Target, the FAD assembly factor SdhE from Caulobacterales: MTIDHDSRLRRLRFRAWHRGFREADLILGPFADNHAQTLTPEQLDRLEALLENPDREIYAWIVGQEATPEAFETDVLAMIRTFRFEAHAVRPIGDGA

Starting design, a 63-residue minibinder: HPSIEELVMIAYSQIYYFFKENPKLVLKAAGITVETAREEEVSINRLINEAMEKVDEIAQALQ

Predicted structure:
């Protein structure tokens, strides 16, 4: 039986929220909640491939602490970076930054 | 009485916790050999997703 689209999204949202690394959780979880349902199947493939990588590496690529391997420098990663900047630009109150 | 959705989320959490806390045991049971810690983490992340897919298949069959 083929896994349906809603089950794929549920699994993807769980994986995005459970990285064991708080800074990554607070970016990837909300990103998945807000955007995963509108991604194309190919974009979902790229997101799933990204999420297989170690948590620390994914975070370092998002925030620019390390160079991103070419295989993961994708439209989805660009969307995540934009999401992060927009979230910080709109809601800086109370974070001390 | 928990819904199927709630049981799925519990199963996901138990898979995630067990695999992340016991990576060498899980890889040995799966017959997977890795050479680096990075390969171990990537392999575990793949196995977590595969196990969660099995949970989804079972949940769909129960509905």
């Amino acid at each position: 039986m083929t896994i349906d689209h809603d089950s794929r999204l549920r699994r993807l949202r769980f994986r995005a929220w459970h990285r064991g690394f708080r800074e990554a959780d607070l970016i990837l979880g909300p990103f998945a909640d807000n955007h995963a349902q509108t991604l194309t199947p190919e974009q979902l493939d790229r997101l799933e491939a990204l999420l297989e990588n170690p948590d620390r590496e994914i975070y370092a690529w998002i925030v620019g602490q390390e160079a991103t391997p070419e295989a993961f420098e994708t439209d989805v990663l660009a969307m995540i970076r934009t999401f992060r900047f927009e979230a910080h630009a709109v809601r800086p109150i109370g974070d001390g930054a | 009485h928990p819904s199927i959705e709630e049981l799925v989320m519990i199963a996901y959490s138990q898979i995630y916790y067990f695999f992340k806390e016991n990576p060498k045991l899980v890889l040995k049971a799966a017959g997977i050999t890795v050479e680096t810690a990075r390969e171990e983490e990537v392999s575990i992340n793949r196995l977590i997703n595969e196990a969660m897919e099995k949970v989804d298949e079972i949940a769909q069959a129960l509905q």

The site on SdhE had two parts. One was a helix rich in positive charge, where R10, R11 and R15 surrounded F14, followed by a loop carrying H18. The other was an acidic stretch running from E52 through P54 and D55 to E57. The binder's first helix lay against the target's R10, F14 and H18, while its third helix spanned both parts.

All structures and outcomes here were computed, and none was confirmed by experiment. Each step added mutations to the parent sequence, the best design up to that point.

## Step 1: E41R+Q60E

Summary for E41R+Q60E: a predicted setback. The binder's E41 had rested on the target's P54 and hydrogen-bonded to the backbone of D55, despite sharing that residue's charge. Q60 had only grazed the target's first four residues. The variant had no reliable placement. Arginine may have cost the backbone bond, or the new glutamate may have repelled the target's D4.

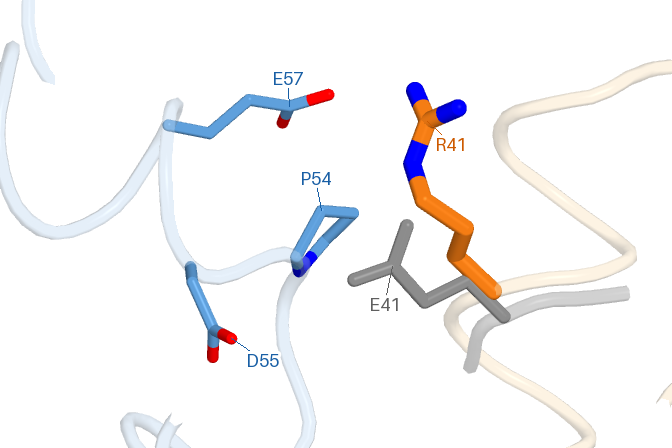
E41R near the target's P54, D55 and E57, with the old side chain gray, the new one orange and target residues blue. These views use one predicted model apiece and draw its polar contacts as dashes; the discussion ignores those that don't recur across predictions.

## Step 2: V8K+Y12E+R38Y+D56M

Upon V8K+Y12E+R38Y+D56M, the complex was predicted to form far less readily. The binder's V8, Y12 and D56 had all touched the target's R10, with D56 forming salt bridges to it and to R11. Across the site, R38 had paired with the target's E57. With those charge pairs removed and a lysine beside R10, there were several plausible reasons why no clear pose emerged.

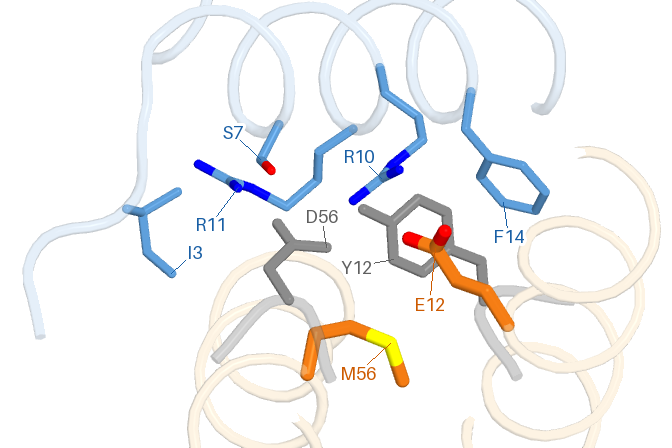
Y12E and D56M, overlaid on the parent's pose, with the target's I3, S7, R10, R11 and F14.

## Step 3: S13W+V42I+E53Y+Q60M

The S13W+V42I+E53Y+Q60M variant was a far weaker predicted binder than the parent sequence, with no dependable pose. The binder's small S13 had sat against the target's F14, V42 against P54, and E53 in a salt bridge with R11. Tryptophan may have crowded F14, though the four mutations could not be judged separately.

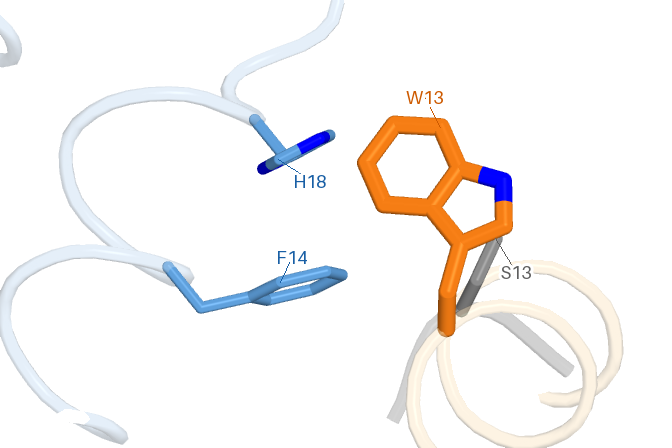
S13W, overlaid on the parent's pose, with the target's F14 and H18.

## Step 4: Y12M+R38Y+N45D+R46Y

I'd call Y12M+R38Y+N45D+R46Y a heavy loser for predicted binding. The binder's R38 and R46 had formed salt bridges with the target's E57 and E52, and N45 had hydrogen-bonded to the E52 backbone. The variant, which found no convincing position, faced this acidic stretch with two fewer arginines and an extra acid, probably a poor match. It also lacked the ring that Y12 had laid on the target's R10, R11 and F14.

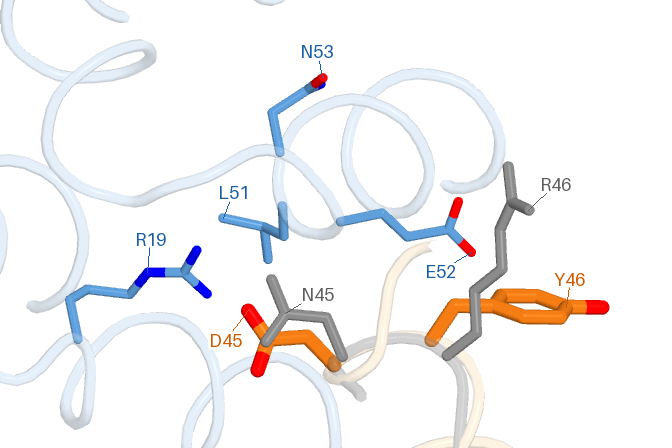
N45D and R46Y, overlaid on the parent's pose, with the target's R19, L51, E52 and N53.

## Step 5: E5D

Summary for E5D: a predicted improvement. The binder's residue 5 formed a salt bridge with the target's R10 both before and after. Aspartate is one carbon shorter and may hold the charge in place with less flexibility, but the contacts alone did not explain the gain. E5D entered the parent sequence.

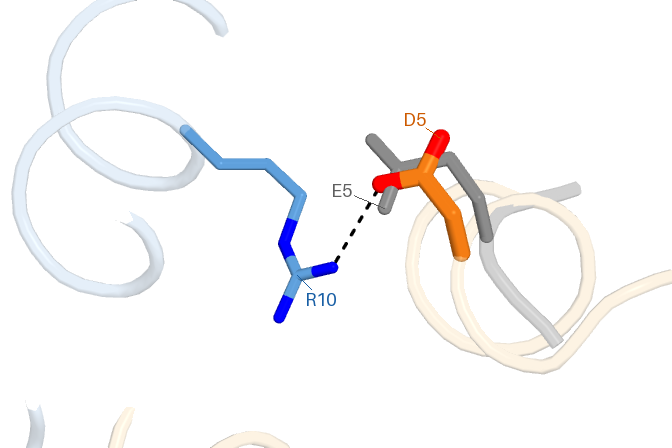
E5D beside the target's R10.

## Step 6: E57W

Upon E57W, the modelled complex formed much less readily and had no clear arrangement. The binder's E57 had only leaned on the target's I3, so its contacts said little about why. A bulky ring may fit badly there, or the negative charge may have mattered near the target's arginines.

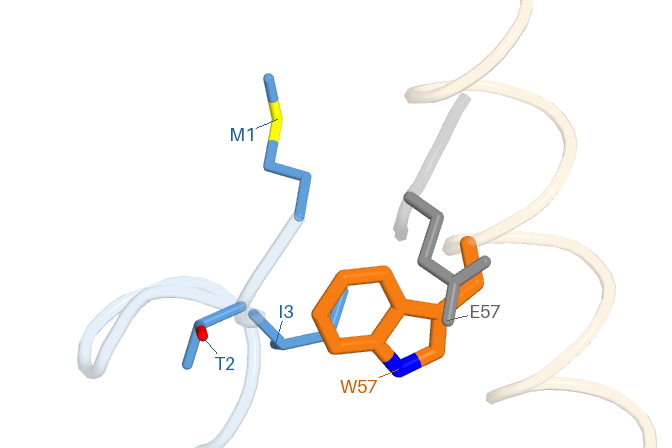
E57W, overlaid on the parent's pose, with the target's M1, T2 and I3.

## Step 7: Y16L+N49E

The Y16L+N49E variant was expected to bind far more weakly than the parent sequence. The binder's Y16 had packed against the target's F14 and H18 and hydrogen-bonded to the H18 backbone, which a leucine side chain cannot do. N49 had hydrogen-bonded to the target's R11 and R15. Glutamate would seem to suit those arginines, yet the double mutant could not be placed with confidence.

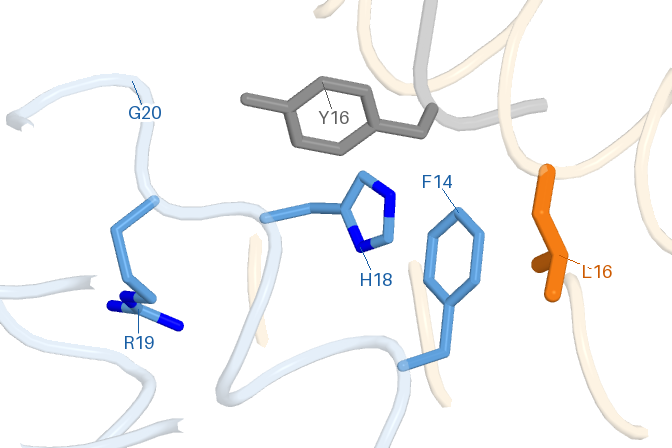
Y16L, overlaid on the parent's pose, with the target's F14, H18, R19 and G20.

## Step 8: Y16M+M52H

I'd call Y16M+M52H a big loser for computed binding, with no settled pose. Methionine at binder position 16 offered neither a ring nor a hydrogen-bond donor. Histidine put a polar ring where M52 had made a greasy contact with the target's R11 and F14. Either could have spoiled the packing around F14.

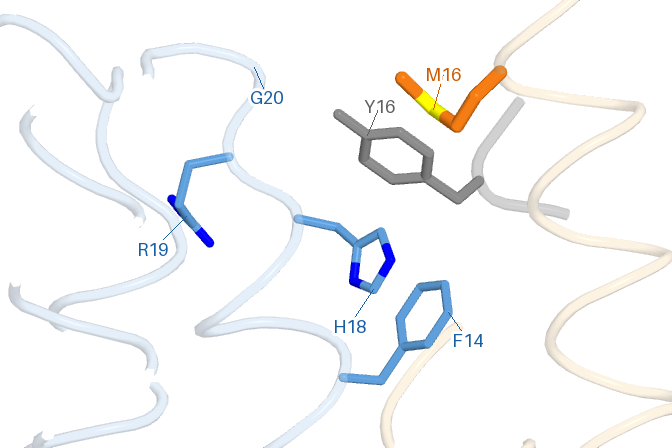
Y16M, overlaid on the parent's pose, with the target's F14, H18, R19 and G20.

## Step 9: D56N

Summary for D56N: a large predicted setback. The binder's D56 had touched the target's I3 and S7 and formed salt bridges with R10 and R11. Asparagine has nearly the same shape but no charge, and this swap alone left the binder without a reliable pose. That strongly suggested the charge was what counted.

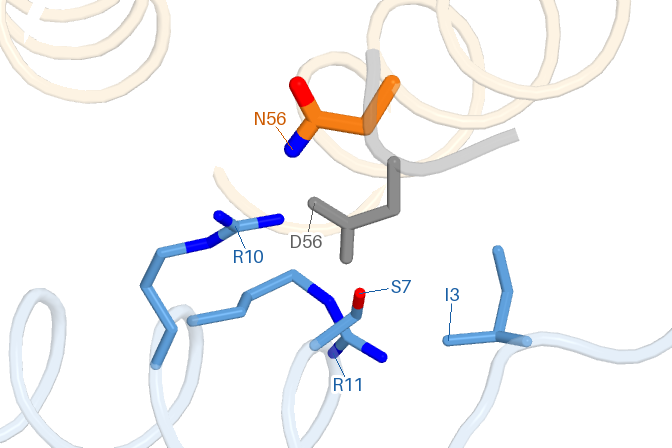
D56N, overlaid on the parent's pose, with the target's I3, S7, R10 and R11.

## Step 10: Y16W+E50K

Upon Y16W+E50K, the complex was predicted to form more readily. Like tyrosine, the binder's W16 packed against the target's F14 and H18 and hydrogen-bonded to the H18 backbone. Position 50 had no lasting target contact before or after. The broader ring is a tempting explanation, but neither mutation was tried alone. Both were carried forward.

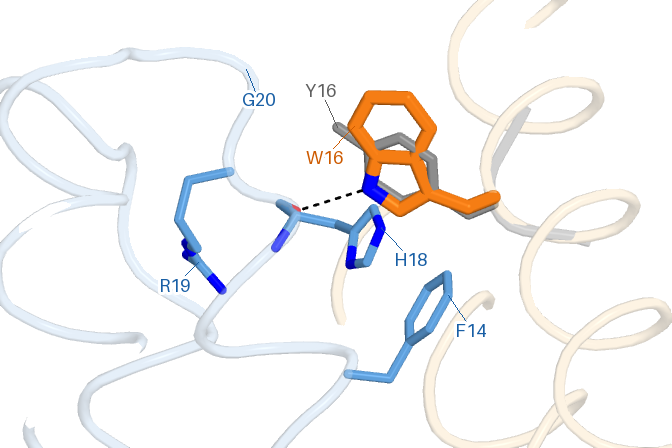
Y16W with the target's F14, H18, R19 and G20.

## Step 11: M52L

The M52L variant was about level with the parent sequence in predicted binding. Leucine kept methionine's contacts with the target's R11 and F14 and also reached R15. Elsewhere, the binder's E41 gained a bond to the D55 backbone and D56 packed against R11, but N49 lost its hydrogen bond to R11 and E53 its salt bridge. These shifts may have cancelled out, and the parent kept M52.

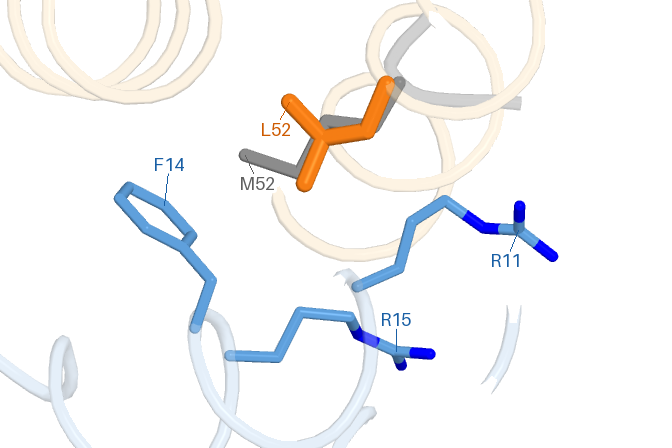
M52L with the target's R11, F14 and R15.

## Step 12: Q14E

I'd call Q14E neutral for predicted binding. Neither glutamine nor glutamate at binder position 14 kept in touch with the target, so the new charge had no obvious partner. It was not kept.

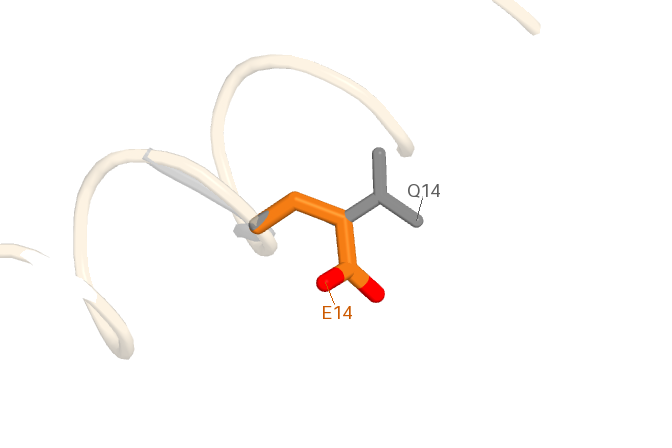
Q14E, with no target residue close enough to draw.

## Step 13: V8W

Summary for V8W: a severe setback in the prediction. The binder's V8 had nestled against the target's R10, and with tryptophan there no trustworthy pose remained. Aromatic rings often stack well on arginine, but this spot probably lacked room for one.

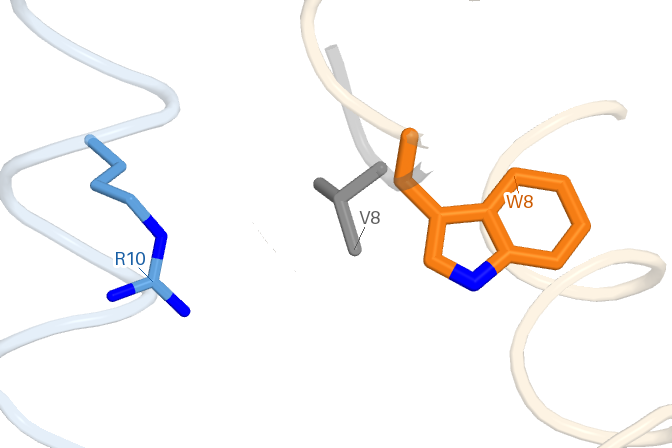
V8W beside the target's R10.

## Step 14: D5L+R46Y

Upon D5L+R46Y, the computed complex formed far less readily, and its arrangement was uncertain. Each mutation removed a salt bridge: the binder's D5 with the target's R10, and the binder's R46 with the target's E52. Losing a charge pair in each part of the site was a likely cause, though their shares were unknown.

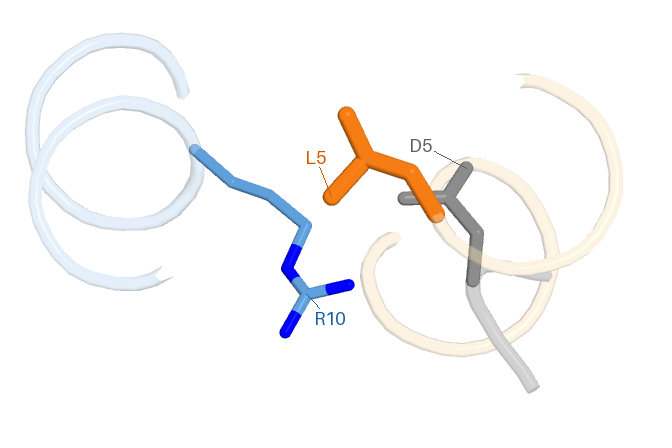
D5L, overlaid on the parent's pose, with the target's R10.

## Step 15: Y12F+E41I

The Y12F+E41I variant was a much weaker predicted binder than the parent sequence and had no firm placement. The binder's Y12 had packed against the target's R10, R11 and F14, but no longer showed the hydrogen bond to R10 seen in the starting design. E41 lay on the target's P54, near the like charge of D55. Phenylalanine kept the ring and isoleucine removed the repulsion, so the contacts left this loss unexplained.

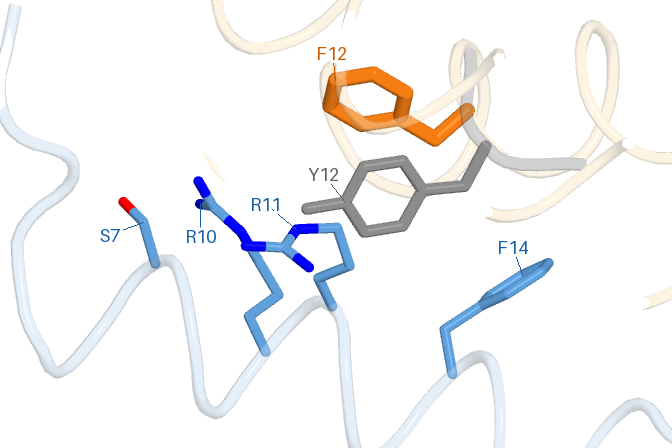
Y12F, overlaid on the parent's pose, with the target's S7, R10, R11 and F14.

## Step 16: D5P+R38E

I'd call D5P+R38E a major loser for modelled binding, with no credible pose. Proline removed the acid that paired with the target's R10. The binder's R38 had hydrogen-bonded to the target's N53, touched P54 and formed a salt bridge with E57, so reversing its charge probably turned attraction into repulsion.

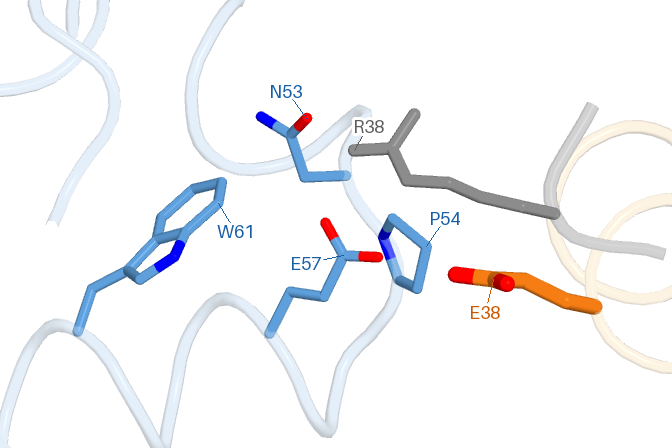
R38E with the target's N53, P54, E57 and W61.

## Step 17: E40Q+V42I+M52L+Q60K

Summary for E40Q+V42I+M52L+Q60K: an improvement in predicted binding. In this parent, the binder's Q60 had touched the target's M1 and bonded to the backbone of T2 and D4. K60 instead formed a salt bridge with D4. I42 stayed on the target's P54, L52 again added R15 to its contacts, and position 40 remained clear of the target.

Elsewhere, the binder's E41 regained its bond to the D55 backbone and D56 packed against R11, while M9 left F14 and R38 left N53 and P54. Since M52L alone had been neutral, the new salt bridge was a plausible but unproven source of the gain. All four mutations were kept.

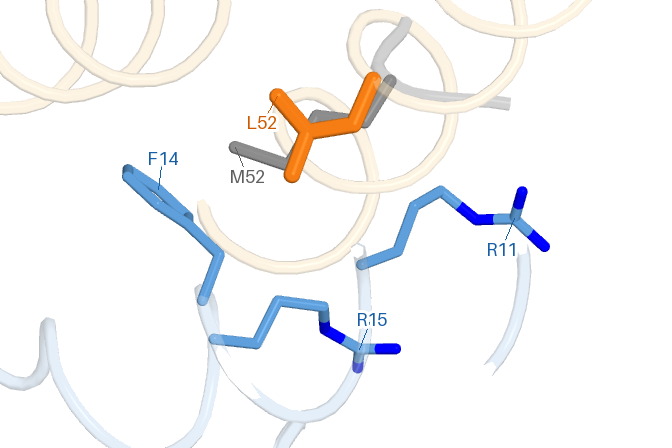
M52L with the target's R11, F14 and R15.

## Step 18: E53P

Upon E53P, the complex was expected to form far less readily, and no clear pose survived. The binder's E53 had rested against the target's R11. Proline lacks the backbone NH that a helix relies on, so it may also have distorted the stretch carrying L52 and D56.

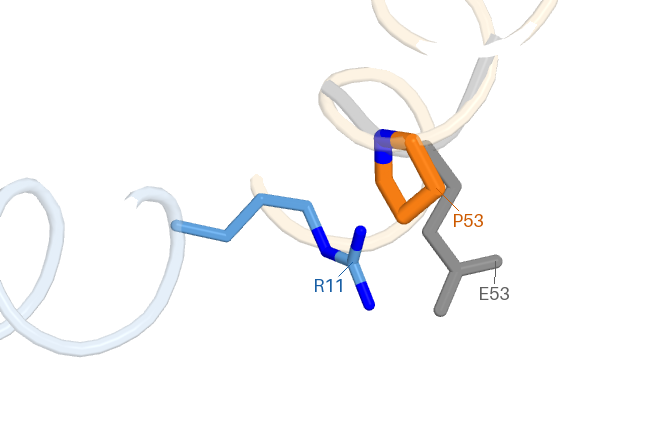
E53P, overlaid on the parent's pose, with the target's R11.

## What SdhE wants from a binder

The best design came from step 17 and carried E5D+Y16W+E40Q+V42I+E50K+M52L+Q60K. It was predicted to bind far better than the starting design, with a confidently modelled interface.

Final sequence: HPSIDELVMIAYSQIWYFFKENPKLVLKAAGITVETAREQEISINRLINKALEKVDEIAKALQ

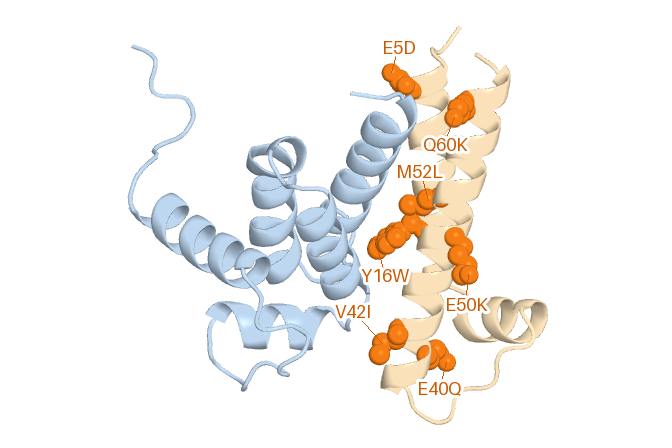
The final complex, with the target pale blue, the binder pale orange and side chains that differ from the start as orange spheres.

The predictions favored acids facing the target's R10 and R11. The clearest evidence was at binder position 56, where even asparagine could not replace aspartate, and at position 5, where aspartate beat glutamate. The target's acids were met by positive binder residues, R38 for E57, R46 for E52 and K60 for D4, although these positions were only changed alongside others.

Around the target's F14, the favored design had tyrosine at binder position 12, methionine or leucine at 52, and at 16 an aromatic ring able to donate a hydrogen bond to the H18 backbone. Compact hydrophobic residues sat at 8 and 42, against the target's R10 and P54. The binder's E41, N45 and N49 supplied hydrogen bonds to the target's D55 backbone, E52 backbone and R15.

The predictions argued against neutralizing the binder's D56, putting tryptophan at 8 or 57, and placing proline at 53. Less directly, they also disfavored stripping the arginines opposite the acidic stretch or giving up the ring at 16.